Client: The target is a DUF4258 domain-containing protein from a Syntrophomonadaceae bacterium: MDIVVSQHAIKRYRKRTFSFDQSDQEVEALLANVVQKGQILSRRPGDVWELKYRDSYVVVDIDIDSDKVTVITFLGDQVYRRWAKKKEIMPRYVPRKVAR

The starting antibody Fv, with its heavy chain (HC) and light chain (LC) each numbered sequentially, is: VH: EVKLVESGGGLVKPGGSLKLSCAASGFDIRNKVMSWVRQTADKRLEWVASIEPEGEIYYSGSVKGRFTISRDIARNILYLQMSSLRSEDTAMYYCARMDDFFKVFSYWGQGTLVTVSA VL: DVVVTQTPLSLPVSLGDQASISCRSSQSLLDSNGLNSLEWYLQKPGQSPKLLIYKASNRHSGVPDRFSGSGSGTDFTLKISRVEAEDLGVYYCFQSYDDTFTFGGGTKLEIK

A model of the two together, with the target as the first chain:
Amino acid sequence: MDIVVSQHAIKRYRKRTFSFDQSDQEVEALLANVVQKGQILSRRPGDVWELKYRDSYVVVDIDIDSDKVTVITFLGDQVYRRWAKKKEIMPRYVPRKVAR
Amino acid sequence: EVKLVESGGGLVKPGGSLKLSCAASGFDIRNKVMSWVRQTADKRLEWVASIEPEGEIYYSGSVKGRFTISRDIARNILYLQMSSLRSEDTAMYYCARMDDFFKVFSYWGQGTLVTVSA
Amino acid sequence: DVVVTQTPLSLPVSLGDQASISCRSSQSLLDSNGLNSLEWYLQKPGQSPKLLIYKASNRHSGVPDRFSGSGSGTDFTLKISRVEAEDLGVYYCFQSYDDTFTFGGGTKLEIK
């Protein structure tokens, strides 16, 4: 499995965890770990998937044919998601069935 | 481009041995779950064996103890050593690769025919 | 051992008809992620099997939208809304929930 972490996801990770002292490589490793060890929460429109590992939530694109997973964005950790919910900045998450 | 090409099939007598090969290109077989799946004349499909990236090997009950899956990482070749062959082992043998995330058979070879007959 | 049973074994249709194929599992295929470990493969005449539907309901890349998969737990259905000549062949369901992998017996889609 080839895991690609977008620059957007790295930026979102730093912003939404309020952590700015990690290198790009350290953040890439953390987000790649969500792909390797995480659980699927839901399928989203546009053939993308929401994954969680411990306190990290991401959206990924999964290409079966190339065996490539792209981390498109980081949704936040539990601290950020709770804070954003109180400020009404983030849509309420609702798990979806895999199939429509 | 991912490609799987099986070879080594043929006619063999019961109790005989045969070694199948699957030449893989476009990816490294070390990093994928590689499998053998066979199809009998009645079109039934049966999983035969798999080898995981870390080297863990699984066999179907029908072949355990008689067949050995292995790989040559340097040449990117998957093998199936078949021994103590029986007439019920007559089938088209496919090499197949699973994707890493969903564990589905995303690539299949063309197959190689094994006929076990007196 | 997980057994998957397909019905019907043979499905004669006219071109343009809807086709429906059932797959039933001896135990639930629903995993802790809410995904069903059930695939559909199509083998066209003279070809090797190809992935059609994964995790019960997700079309593989390049599969026409006239194919749809549904079901959860133990009961699964593959539907073809308007059968075309290139859809003829043998359809297999496949379970990968267990540590051994099992194919259904196949459903031959053929012209009446």

Consultant: All structures and binding effects here are computed rather than measured.

Client: Is HC K32D + LC Y54R enhancing, neutral or detrimental for affinity?

Consultant: Strongly detrimental, by prediction. Originally, HC K32 forms a salt bridge with target D67, and LC Y54 rests against target I64. The variant has no reliable pose. Acid facing acid and a charge beside isoleucine are both plausible causes, but I can't separate them.

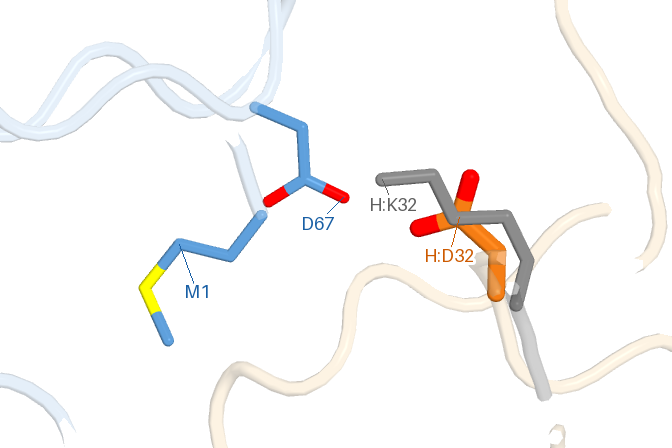
HC K32D near target M1 and D67, overlaid on the earlier pose, with the old side chain gray, the new one orange and target residues blue. Dashes in these pictures mark polar contacts in a single prediction; a bond that most other predictions lack is treated as absent in the text.

Client: With HC D100L + LC N33V, is binding stronger or weaker?

Consultant: Predicted to be much weaker. HC D100, in CDR-H3, hydrogen-bonds to the backbone of target M1, which a leucine side chain cannot do, while LC N33 only grazes target Q39 and I40. No dependable pose emerges, and either replacement could be responsible.

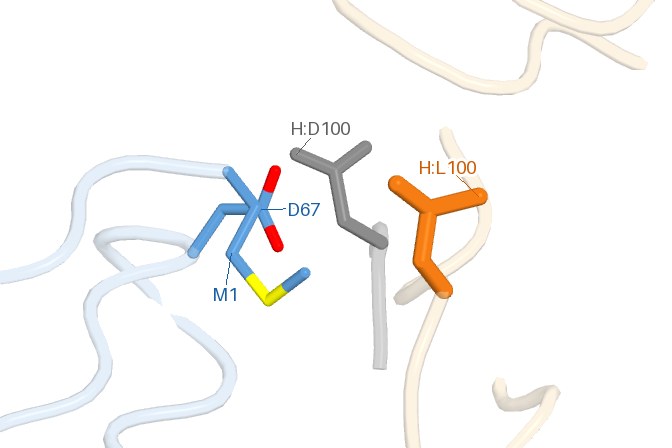
HC D100L with target M1 and D67.

Client: Does HC F102Y make the association less stable?

Consultant: Yes, far less stable in the prediction. HC F102 lies against target W49, I62 and I64. Tyrosine adds just a hydroxyl, yet the pose becomes uncertain. I infer that this hydrophobic patch has little room for an extra polar group.

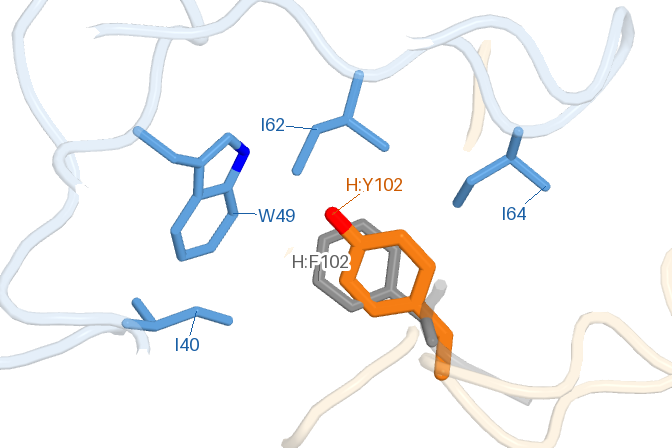
HC F102Y overlaid on the earlier pose, with target I40, W49, I62 and I64.

Client: What's the effect of HC K32Y + LC L35G on binding?

Consultant: Sharply negative, as computed. Tyrosine lacks the charge that pairs HC K32 with target D67, and glycine removes the LC side chain touching target W49. With no trustworthy pose and simultaneous replacements, the blame stays unassigned.

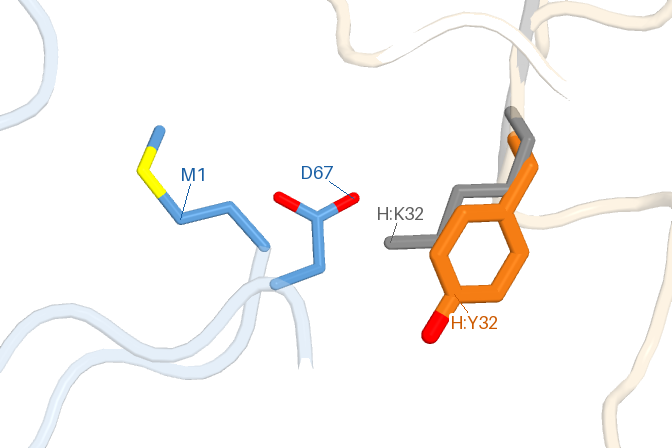
HC K32Y overlaid on the earlier pose, with target M1 and D67.

Client: How would you classify HC K32R for affinity?

Consultant: Predicted to be enhancing, so it becomes the running best. Arginine in CDR-H1 keeps the salt bridge to target D67, adds one to target D2 and hydrogen-bonds to D67's backbone. Its broad, charged tip probably spans acids that lysine cannot reach together. Nearby, HC N31 gains a backbone hydrogen bond with target M1, while HC D100 loses its bond to M1 but no longer crowds D67 with a like charge.

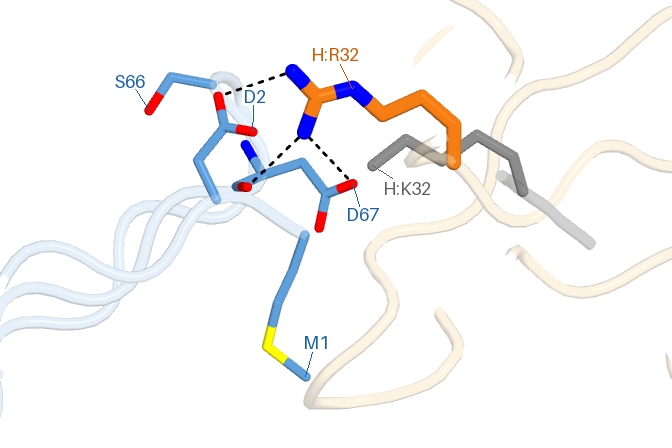
HC K32R with target M1, D2, S66 and D67.

Client: Stronger or weaker with HC D99N added?

Consultant: Stronger, by prediction, and it joins HC K32R in the running best. HC D99 touches target I64 but puts a negative charge near target D67. Asparagine keeps the I64 contact and hydrogen-bonds to both D67 and the I64 backbone. A similarly sized amide seems to turn repulsion into attraction.

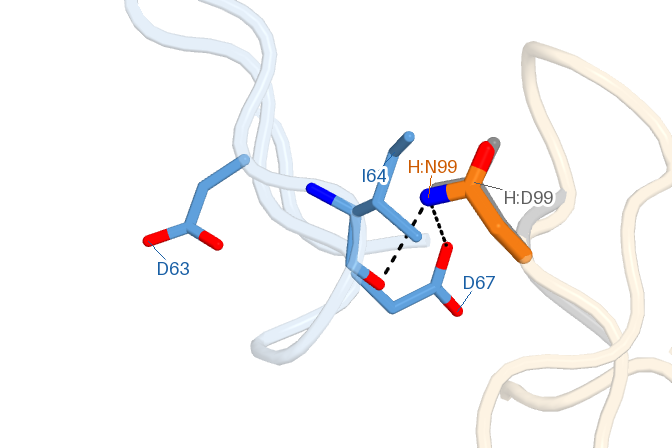
HC D99N with target D63, I64 and D67.

Client: Does HC F101W destabilize the association?

Consultant: Yes, the computed association is much less stable. HC F101 nestles among target V35, I40, L51 and I62. Tryptophan keeps those neighbors and also reaches target M1, so the contacts alone don't explain the loss. The larger ring may simply fit poorly.

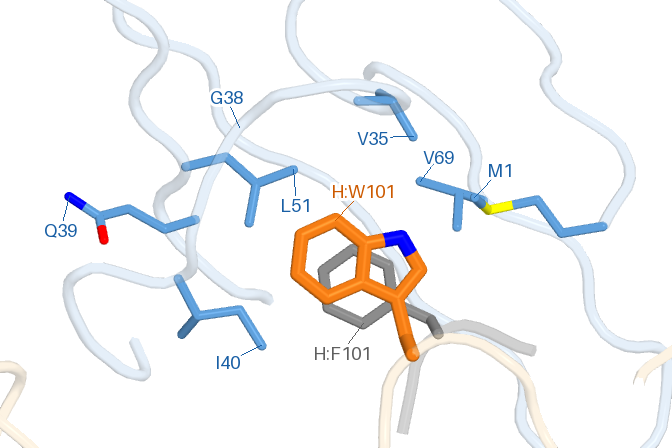
HC F101W with target M1, V35, I40, L51 and V69.

Client: What does HC N99H do to binding?

Consultant: The predicted effect is strongly negative. Histidine still touches target I64 but loses asparagine's hydrogen bonds. HC R32 also loses its salt bridge to target D2 and its bond to the D67 backbone, and HC N31 lets go of target M1. The bulkier ring apparently disturbs the surrounding polar network.

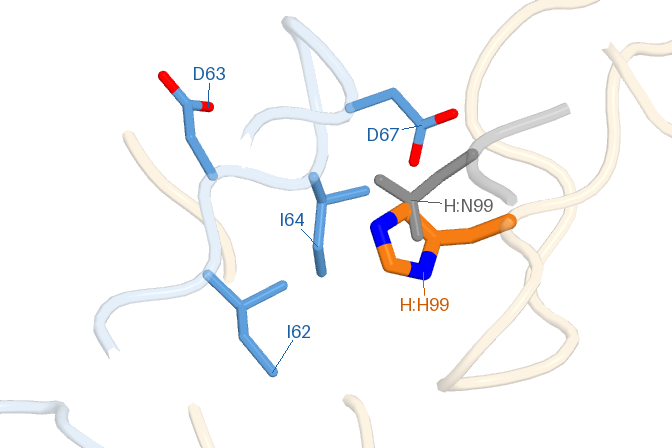
HC N99H with target I62, D63, I64 and D67.

Client: Is LC H60F enhancing, neutral or detrimental?

Consultant: Detrimental, according to the prediction. LC H60, in CDR-L2, leans on target I64 and hydrogen-bonds to target D65. Phenylalanine touches both but cannot form that bond, which likely accounts for the drop.

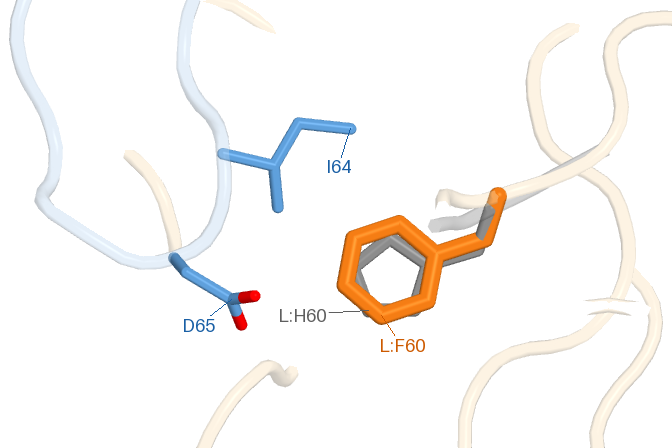
LC H60F with target I64 and D65.

Client: Which word suits HC E54S + LC N33D, stronger or weaker?

Consultant: Stronger, as modelled, and both enter the running best. HC position 54 has no consistent target contact before or after. LC N33, by now resting on target Q39 and I40, only brushes them as aspartate. These contacts don't explain the gain, and neither replacement can be credited alone.

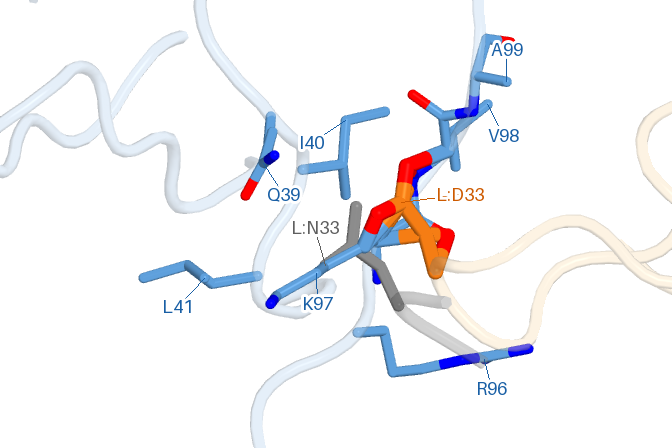
LC N33D with target Q39, I40, L41, R96 and K97.

Client: Is the association less stable with HC F102L?

Consultant: Yes, predicted stability falls steeply. Leucine retains target I62 and I64 but loses target W49. Together with the tyrosine result, this suggests the site needs a ring that is both aromatic and nonpolar.

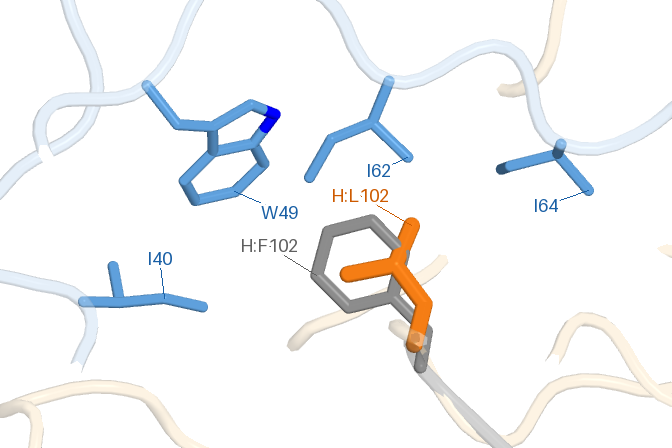
HC F102L with target I40, W49, I62 and I64.

Client: What's the effect of HC R97K?

Consultant: Negative, by prediction. HC R97 hydrogen-bonds to the backbone of target D65, whereas lysine forms a salt bridge with target D67 instead. Meanwhile, HC N31 and D100 lose contact with target M1, and HC R32 loses its bond to the D67 backbone. The new charge pair seems not to repay those losses.

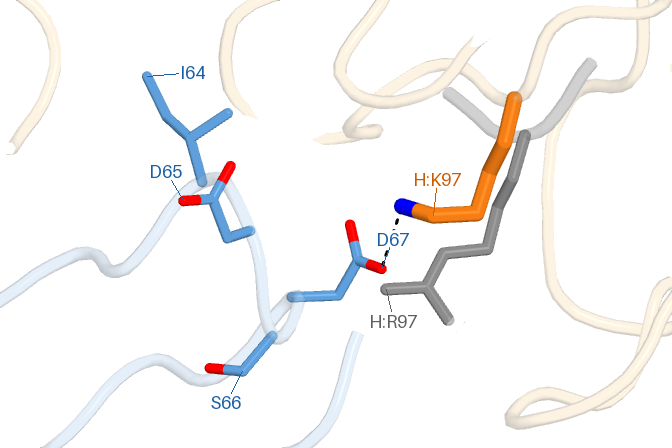
HC R97K with target I64, D65, S66 and D67.

Client: How do you classify HC F102P?

Consultant: Severely detrimental to predicted affinity. Of phenylalanine's partners, target W49, I62 and I64, proline keeps only I64. HC N31 and R32 also lose their hydrogen bonds to the target backbone. Proline cannot cover the patch, and its rigidity may reshape CDR-H3 as well.

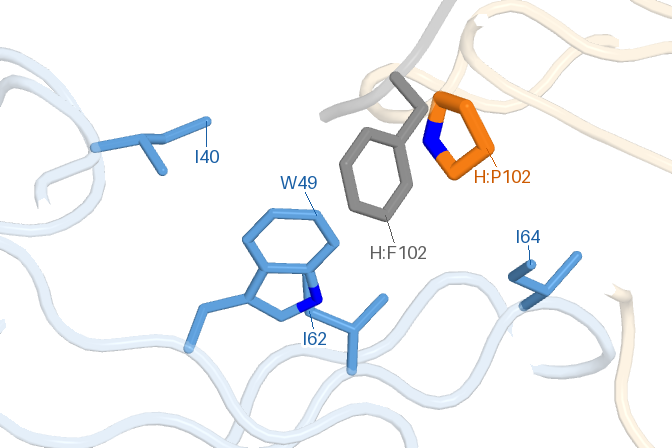
HC F102P with target I40, W49, I62 and I64.

Client: Is binding stronger or weaker with LC H60W?

Consultant: Expected to be far weaker. Like phenylalanine, tryptophan touches target I64 and D65 without histidine's hydrogen bond. HC Y107 gains a bond to D65, but LC L51 loses contact with I64. Extra bulk probably compounds the missing bond.

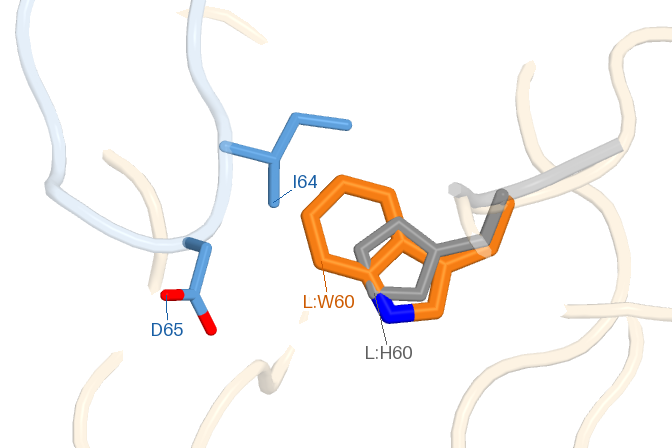
LC H60W with target I64 and D65.

Client: Does LC Y54F make the association less stable?

Consultant: No, predicted stability is about the same, so the running best keeps tyrosine. Either ring at this framework position lies against target W49 and I64, suggesting that the hydroxyl contributes little.

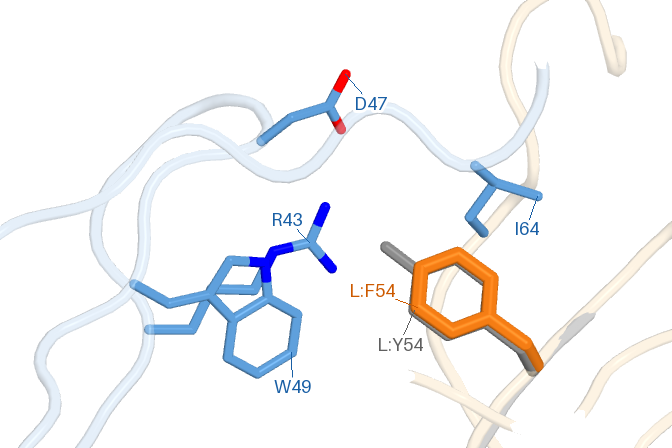
LC Y54F with target R43, D47, W49 and I64.

Client: What's the effect of LC L35Y on binding?

Consultant: Neutral in the prediction, and leucine stays. In the running best, LC L35 in CDR-L1 touches target I40. Tyrosine keeps that contact and adds target W49, so the position seems to accept a larger side chain without rewarding it.

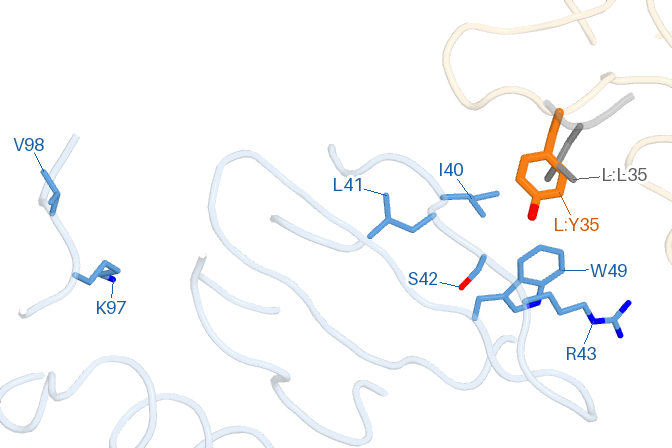
LC L35Y with target I40, L41, R43 and W49.

Client: Which design is best overall?

Consultant: The one carrying HC K32R + HC E54S + HC D99N + LC N33D. It has a confidently modelled interface and is predicted to bind far better than the start: VH: EVKLVESGGGLVKPGGSLKLSCAASGFDIRNRVMSWVRQTADKRLEWVASIEPSGEIYYSGSVKGRFTISRDIARNILYLQMSSLRSEDTAMYYCARMNDFFKVFSYWGQGTLVTVSA VL: DVVVTQTPLSLPVSLGDQASISCRSSQSLLDSDGLNSLEWYLQKPGQSPKLLIYKASNRHSGVPDRFSGSGSGTDFTLKISRVEAEDLGVYYCFQSYDDTFTFGGGTKLEIK

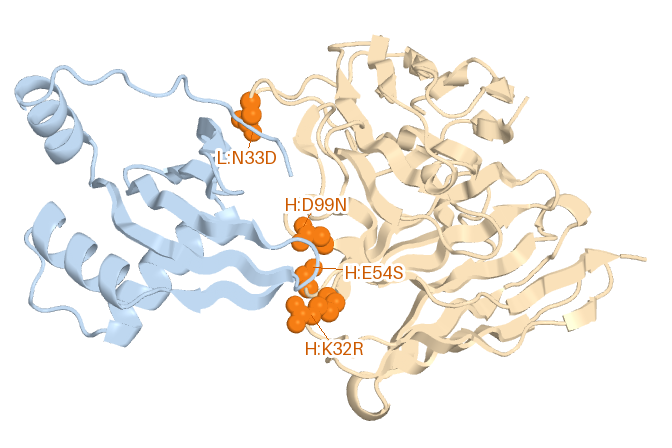
The final complex, with the target pale blue, the binder pale orange and side chains that differ from the start as orange spheres.

Client: What does this target want from a binder?

Consultant: The predictions favor closely fitted hydrophobic rings beside a precise polar network. Phenylalanine suits both HC 101, against target V35, I40, L51 and I62, and HC 102, against target W49, I62 and I64.

For the acidic part of the target, they favor well-placed hydrogen-bond donors: arginine at HC 32 for target D2 and D67, asparagine at HC 99 for D67 and the I64 backbone, arginine at HC 97 for the D65 backbone, and histidine at LC 60 for D65. LC 54 accepts tyrosine or phenylalanine, and LC 35 leucine or tyrosine. HC S54 and LC D33 are supported only as a pair.

The predictions argue against a negative charge at HC 99, bulkier rings at HC 99, HC 101 or LC 60, and a hydroxyl or a missing aromatic ring at HC 102. They also warn against trading an established hydrogen bond for extra packing or a new salt bridge.